Reading a nanobody interface on a rhodanese domain

A tyrosine in a histidine-bearing loop is the most distinctive residue of this site, which lies among helices on a rhodanese domain-containing protein from Geobacteraceae. All structures here are computed, and each change's effect is inferred from the modelled interface rather than measured.

Target: MKYVSALLIILTPSFLSAGQIPTVCHNELASWIKANKKLSIVDIQNAEGFRAHNYDHSLAAGNDPARLKKIAARLRSTKGRVIVVSATGGNDAVHAAESLERGGVQHSRILVLEGGMEAAAKNAACECCKPAQSGKTE

Starting nanobody: EVQLVESGGGLVQPGGSLRLSCVGSGRTFSTYSVGWYRQAPGQEPEFLARINTRGNTYYADSVKGRFTISRDLAKSTVYLQMDYLKPEDTAVYYCNANNLLLSQTAWGQGTQVTVSS

Predicted complex (target, then binder):
């Protein structure tokens, strides 16, 4: 008795949009550190920015793709969130986060520090600290 | 909130030395990363040195080997020892303290250093 079941393979797009990199506010990151939550901080600031402000135990990648690749390999085997910090939290931080993901760090672990180290060091307001706006259109 | 007071500036001849002090108020000063900056008129502030909460030190290349940052936690004080001073070291020197976990930062009002023959 031969049954060949043609199973319809539902191809789900690999693009699943978890590809957007969410942000975290410096106040929330500070609370996670104070609570001793498992996390790693990847710092992509240049040497001047890093010397001016850095989180303890952060992994200094700078603007170095090879160092970022080594950091990704190291972080694949760890637990907890991976926070990418840059000077301002702009496109450089997003690109570094994407590089970590390509290096095997799970997307769901990766966040970018909103406003970067400059906002954190001066305690600037950030969107994560504001109430969600409901239904407002202008 | 921490407050900072710099002292130890003054007039010194080229090749001389000065020791700047940054005294912090508050019982949590040891949890701050403290750095020194200088600013000459019309210039952007220049980073010089930093000592973090674990005692690690960082220096700008322009002052490495001539300036030494240190701290005395019992006195809530961070020092900048400046040796072999040059006329181009003339500036207002500021200390800065930040604590990213408390979301606090502070600057002192500055102390003038003048290196002149």
């Amino acid at each position: 008795m031969k049954y060949v079941s043609a199973l319809l393979i539902i191809l789900t797009p690999s693009f699943l949009s978890a590809g957007q990199i969410p942000t975290v506010c410096h106040n929330e990151l500070a609370s996670w550190i104070k609570a001793n939550k498992k996390l790693s901080i990847v710092d992509i600031q240049n040497a001047e920015g890093f010397r001016a402000h850095n989180y303890d135990h952060s992994l200094a990648a700078g603007n170095d793709p090879a160092r970022l690749k080594k950091i990704a390999a190291r972080l694949r085997s760890t637990k907890g969130r991976v926070i990418v910090v840059s000077a301002t939290g702009g496109n450089d931080a997003v690109h570094a986060a994407e590089s970590l993901e390509r290096g095997g760090v799970q997307h769901s672990r990766i966040l970018v520090l909103e406003g970067g180290m400059e906002a954190a060091a001066k305690n600037a307001a950030c969107e994560c600290c504001k109430p969600a706006q409901s239904g407002k259109t202008e | 909130e921490v407050q900072l007071v710099e002292s130890g500036g003054g007039l010194v001849q080229p090749g001389g030395s000065l020791r700047l002090s940054c005294v912090g108020s508050g019982r949590t000063f040891s949890t701050y990363s403290v750095g020194w900056y200088r600013q000459a008129p019309g210039q952007e502030p220049e980073f010089l040195a930093r000592i973090n909460t674990r005692g690690n030190t960082y220096y700008a290349d322009s002052v490495k080997g001539r300036f030494t940052i240190s701290r005395d936690l019992a006195k809530s004080t961070v020092y900048l020892q400046m040796d072999y001073l040059k006329p181009e070291d003339t500036a207002v020197y500021y200390c800065n303290a930040n604590n990213l976990l408390l979301s606090q930062t502070a600057w002192g009002q500055g102390t003038q250093v003048t290196v002149s023959s």

Numbering runs sequentially along each chain, without an antibody scheme. The binder's CDR3 loop meets that tyrosine, Y55, and the neighboring helices, while its CDR2 loop meets target R51, A52, D56 and H57. Each trial makes swaps in the binder and is compared with the parent sequence, the best design so far.

Q: Is T105E predicted to be bad news for binding?

A: No, it is very good news in the model. In CDR3, threonine grazes target A121 and K122, while glutamate grazes H53 and A121. Nearby, binder N98 gains a hydrogen bond to the target's A52 backbone, and both N98 and L100 now rest against target H53. The longer, acidic side chain may help the loop settle beside this histidine. T105E enters the parent sequence.

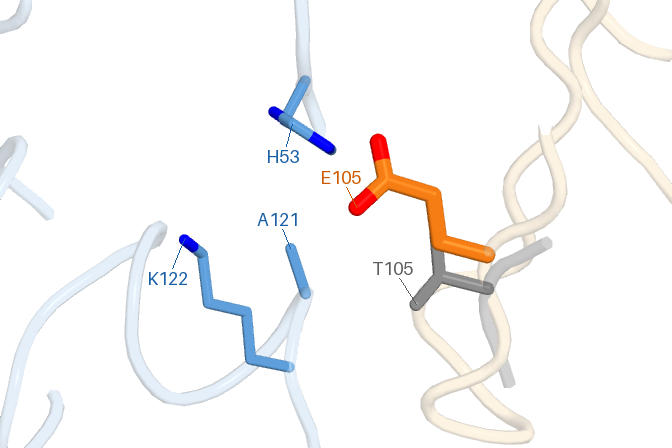
T105E near target H53, A121 and K122, with the old side chain gray, the new one orange and target residues blue. In every panel, a dashed line is a polar contact in that particular model; a bond that most other predictions lack is treated as absent in the text.

Q: Does L101F+S103Y impair predicted binding?

A: Yes, it does. At CDR3 position 101, phenylalanine covers the same target A30, I33, K34 and Y55 as leucine, but the backbone hydrogen bond to K34 disappears. Y103 keeps serine's contacts with target H26 and N123 and adds N27 and A120, while binder L100 loses A120. Two new rings may crowd the loop. Neither is kept.

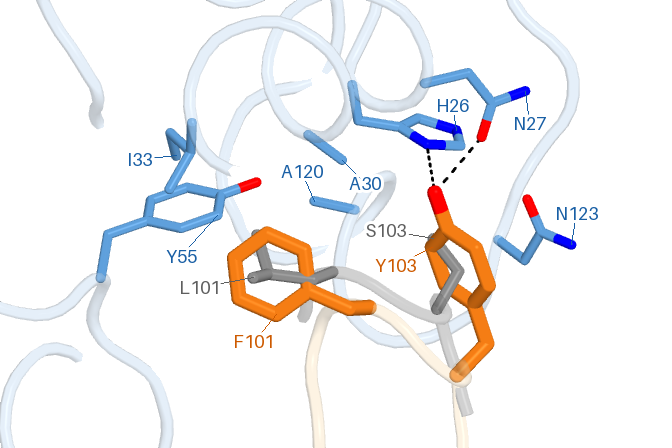
L101F+S103Y with target H26, N27, A30, I33, Y55 and N123.

Q: Weaker or stronger in the model: the binder with L100G+E105N?

A: Much weaker, with no reliable placement on the target. Binder L100 normally nestles among target H53, N54, Y55, M117, A120 and A121. Glycine would leave this largely nonpolar pocket empty, a likely cost, although shortening and neutralizing E105 could also contribute. The parent sequence stands.

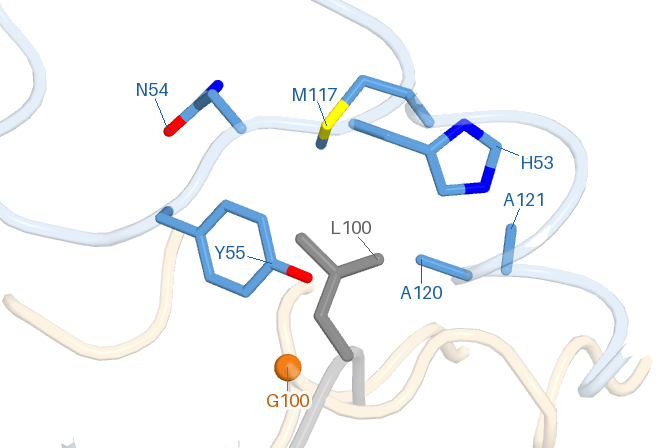
L100G, laid onto the earlier pose, among target H53, Y55, M117 and A121.

Q: Is L100I+L102V expected to be affinity-enhancing or affinity-reducing?

A: Expected to be enhancing. Isoleucine occupies the same pocket, losing only target N54, and V102 skims target K34 as leucine did. Hydrogen bonds from binder R50 to target A52 and from the L101 backbone to K34 disappear, so the contacts do not explain the gain. Both swaps carry forward.

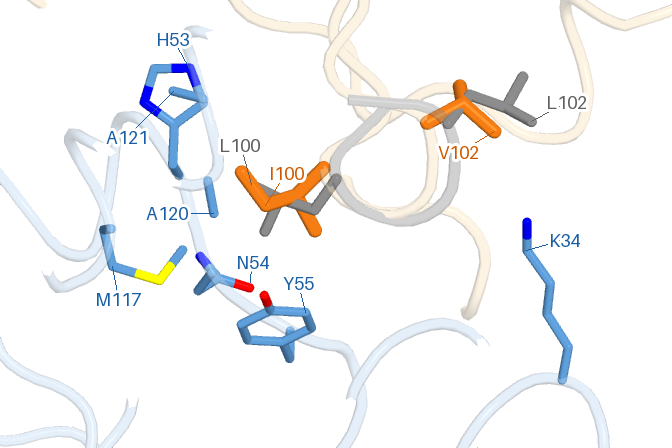
L100I+L102V with target K34, H53, Y55, M117 and A121.

Q: Does Y58N+S103L make the modelled binder stickier?

A: No, far less sticky, and its position becomes uncertain. In the parent sequence, Y58 of CDR2 lies against target F50 and R51, while S103 hydrogen-bonds to the target's A120 backbone and touches N123. Asparagine lacks the broad ring and leucine lacks the hydroxyl, so either could be responsible. Both are dropped.

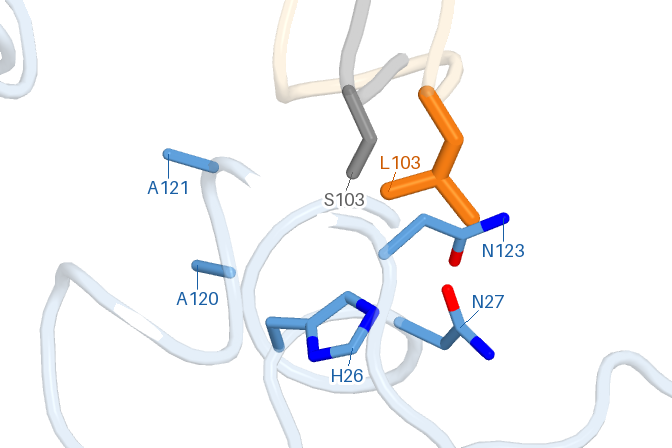
S103L near target H26, N27, A120 and N123.

Q: I'm worried R54K+S103A might wreck predicted binding. Should I be?

A: Yes, it is predicted to worsen sharply. In CDR2, K54 still leans on target D56 and H57 but lacks arginine's hydrogen bond to H57. A103 still touches target N123 but cannot make serine's bond to A120. These lost polar links may explain the decline, and retaining the positive charge does not prevent it. Neither swap stays.

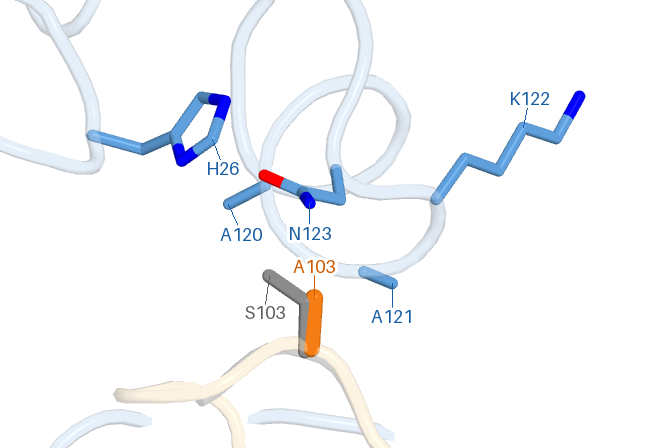
S103A beside target A120, A121 and N123.

Q: Would R54G+Y58T+S103K be bad news for predicted binding?

A: Yes, very bad news, and no dependable pose emerges. Glycine removes the side chain lying on target D56 and H57, threonine offers F50 and R51 less surface than tyrosine, and lysine puts a long, charged group where serine meets A120. Their effects cannot be separated, and all are discarded.

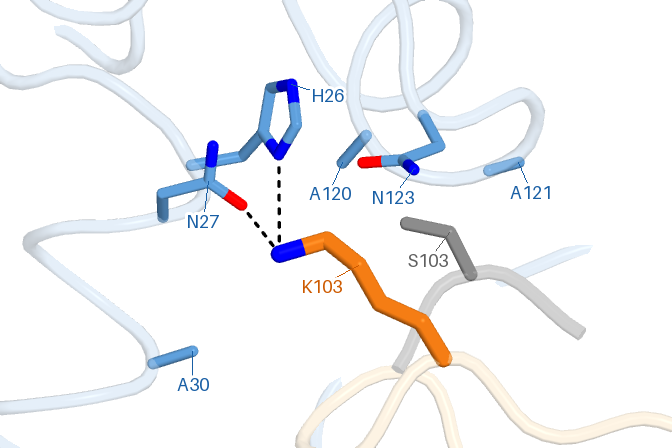
S103K near target H26, N27, A120 and N123.

Q: Is Y58R+Y59D+I100F predicted to impair binding?

A: Yes, severely, and the model cannot place the binder with confidence. Arginine at 58 would bring positive charge toward target R51, and phenylalanine may be too bulky for the pocket by Y55 and M117. Binder Y59 only brushes R51, so aspartate's part is unclear. The parent sequence is unchanged.

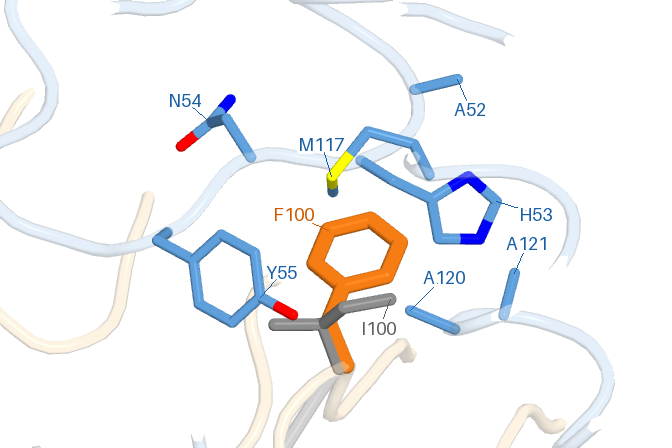
I100F, laid onto the earlier pose, among target H53, Y55, M117 and A120.

Q: Stronger or weaker, by prediction: the binder with R54Q+S103N?

A: Much weaker. Q54 stays against target D56 and H57 without the hydrogen bond to H57. N103 still touches target N123 but bonds to N27 instead of the A120 backbone. The new bond apparently does not compensate for what is lost, and the pair is set aside.

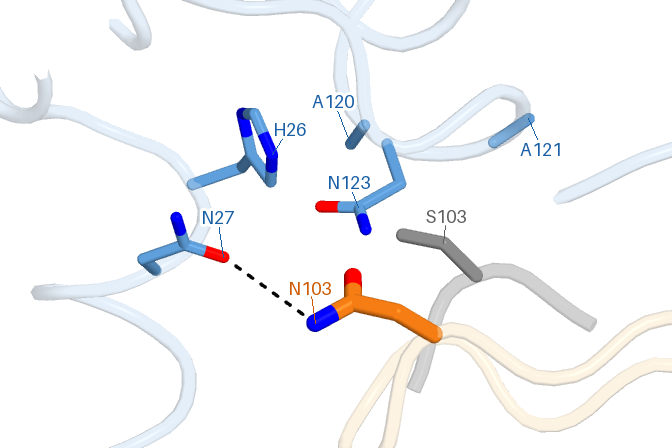
S103N with target N27, A120 and N123.

Q: Should Y59V+L101G be expected to enhance or reduce affinity?

A: Expected to reduce it greatly, leaving no trustworthy pose. Binder L101 covers a hydrophobic patch formed by target A30, I33 and Y55, which glycine would expose. That seems a likelier cause than altering Y59's faint contact with target R51, though the two change together. Neither carries forward.

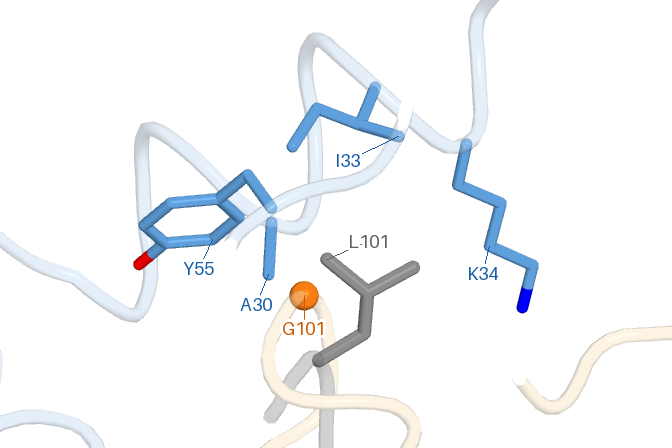
L101G facing target A30, I33, K34 and Y55.

Q: Is the binder predicted to be stickier with L101I+S103L?

A: No, far less sticky, without a settled position on the target. Isoleucine remains hydrophobic but branches closer to the backbone, which may suit target A30, I33 and Y55 poorly. Leucine at 103 gives up serine's bond to A120 and also appears in the unfavorable Y58N+S103L. Both swaps are rejected.

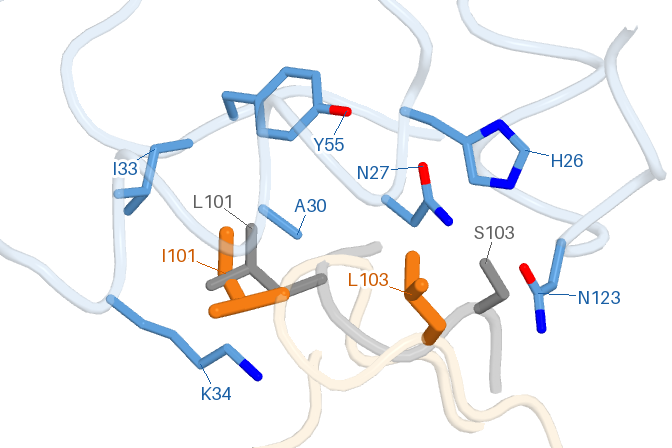
L101I+S103L with target N27, A30, I33, Y55 and N123.

Q: Should I worry that R54E+I100L+S103F might wreck binding in the model?

A: No, it is predicted to enhance it. E54 keeps arginine's packing and a hydrogen bond to target H57, despite sitting near the like-charged D56. L100 regains target N54 and loses A120, and binder R50 recovers its bond to the A52 backbone. F103 gives up serine's hydrogen bond but spreads over target H26, N27, A30 and N123, so broad packing may substitute for that bond. All three join the parent sequence, with the credit unresolved.

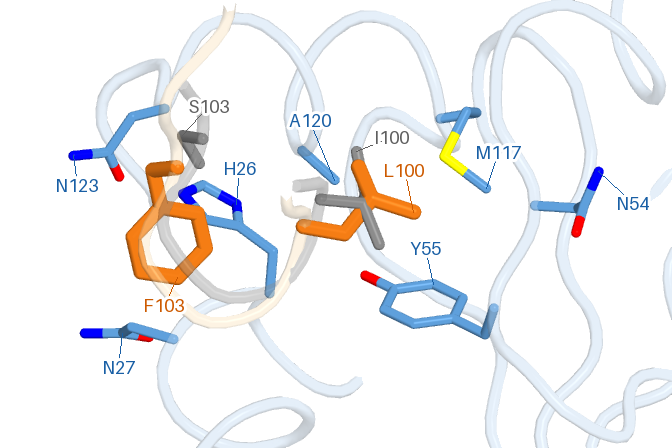
I100L+S103F with target H26, N27, N54, Y55, M117 and N123.

Q: May I ask whether N56S+Q104E is bad news for predicted binding?

A: No, it is good news. Neither binder position, 56 in CDR2 or 104 in CDR3, makes lasting contact before or after. Binder N52 gains a hydrogen bond to target N54, while E54 loses its bond to target H57. The benefit may be indirect, as the contacts offer no clear explanation. Both swaps are kept.

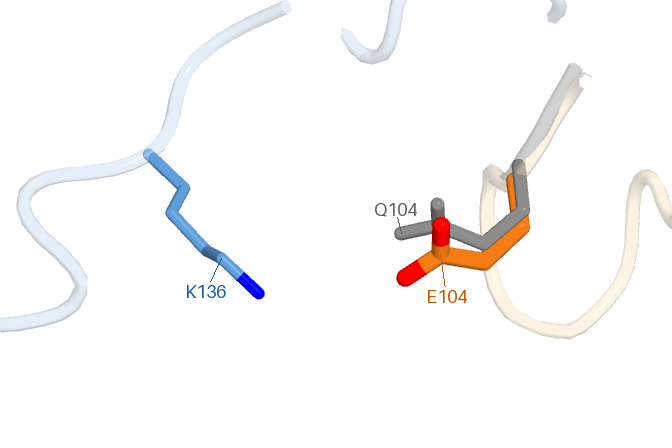
Q104E with target K136.

Q: Does R50K+L100I impair modelled binding?

A: Yes, greatly. In CDR2, R50 hydrogen-bonds to the backbone of target R51 and A52, whereas lysine reaches only A52. I100 gains target A120 but loses H53, N54 and A121. Binder N98 also lets go of A52 and H53, and E105 loses the bond it has by now formed to H53. Since L100I is part of an earlier gain, losing arginine's forked hydrogen-bonding tip is the likelier cause, though the surrounding sequence now differs. Neither is retained.

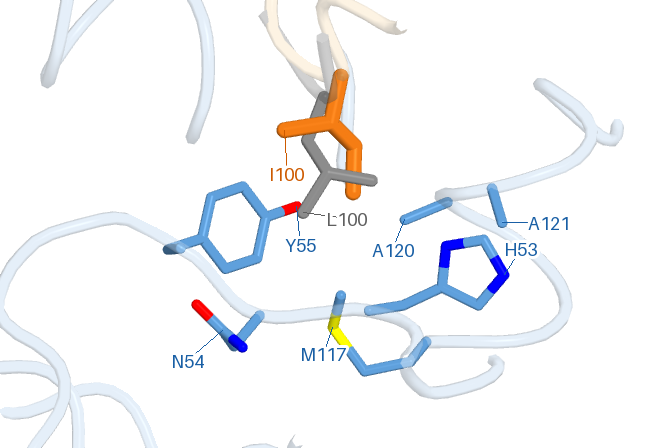
L100I among target H53, N54, Y55, M117, A120 and A121.

Q: Weaker or stronger predicted binding: N52T+T53H+L101I?

A: Weaker. In CDR2, the shorter T52 merely grazes target N54, where asparagine makes a hydrogen bond, while histidine preserves threonine's bond to target D56. I101 covers the same patch as leucine but loses the backbone bond to target K34. These losses may outweigh the contacts regained by binder E54 with H57 and Y58 with R51. The parent sequence stays.

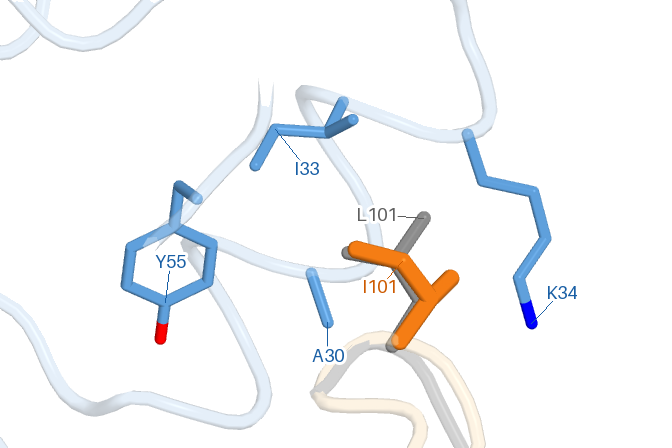
L101I against target A30, I33, K34 and Y55.

Q: Is Y59K expected to be affinity-enhancing or affinity-reducing?

A: Expected to be neither. Binder Y59 now hydrogen-bonds to target R51 through its backbone, whereas K59 only brushes that residue. The similar result suggests that neither this bond nor the ring contributes much. The swap is not adopted.

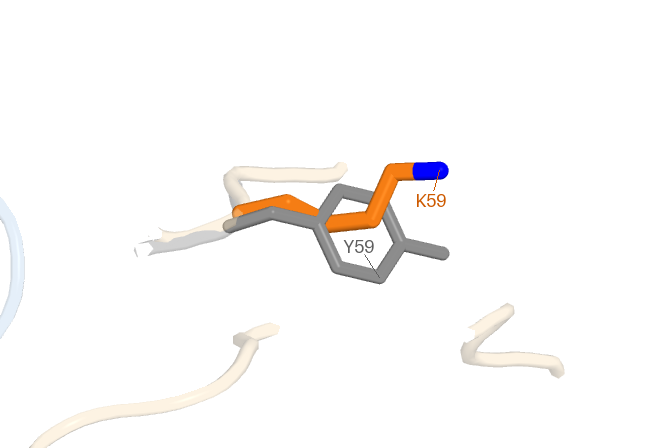
Y59K, with no target residue close enough to be drawn.

The best design overall carries R54E+N56S+L102V+S103F+Q104E+T105E, with leucine restored at 100. Its modelled interface is confident, and it is predicted to bind far better than the start.

Final nanobody: EVQLVESGGGLVQPGGSLRLSCVGSGRTFSTYSVGWYRQAPGQEPEFLARINTEGSTYYADSVKGRFTISRDLAKSTVYLQMDYLKPEDTAVYYCNANNLLVFEEAWGQGTQVTVSS

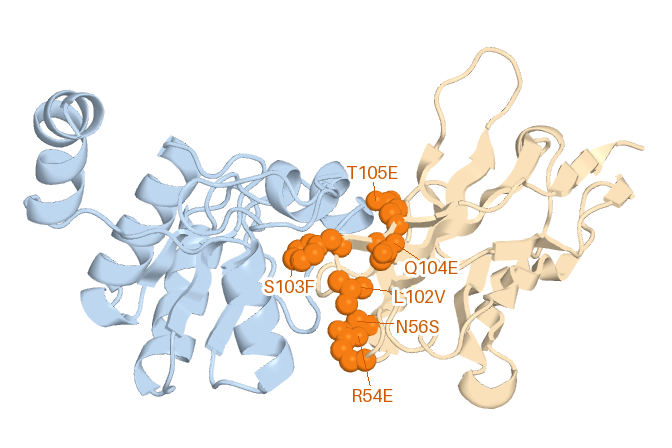
The final complex, with the target pale blue, the binder pale orange and side chains that differ from the start as orange spheres.

For this target, the predictions favor a hydrophobic CDR3 with polar support. Binder position 100 suits leucine, or in one setting isoleucine, in the pocket by target H53, Y55, M117 and A121. Position 101 suits leucine over A30, I33, K34 and Y55, and 103 takes phenylalanine against H26, N27 and N123. Glutamate at 105, the only gain traced to a single swap, ends up hydrogen-bonded to target H53, beside binder N98.

In CDR2, the predictions favor hydrogen-bonding side chains: R50 to the target's R51 and A52 backbone, N52 to N54, and T53 to D56. Position 54 accepts arginine or glutamate against target H57. Aromatic Y58 and framework F47 cover target F50 and R51, respectively, while position 59 tolerates lysine.

The predictions discourage glycine or phenylalanine at 100 and 101, isoleucine at 101, lysine at 50, and losing the ring at 58. They also disfavor lysine, glutamine or glycine at 54, and leucine, alanine, lysine, asparagine or tyrosine at 103. Each warning comes from combined swaps, so it remains tentative for any one residue.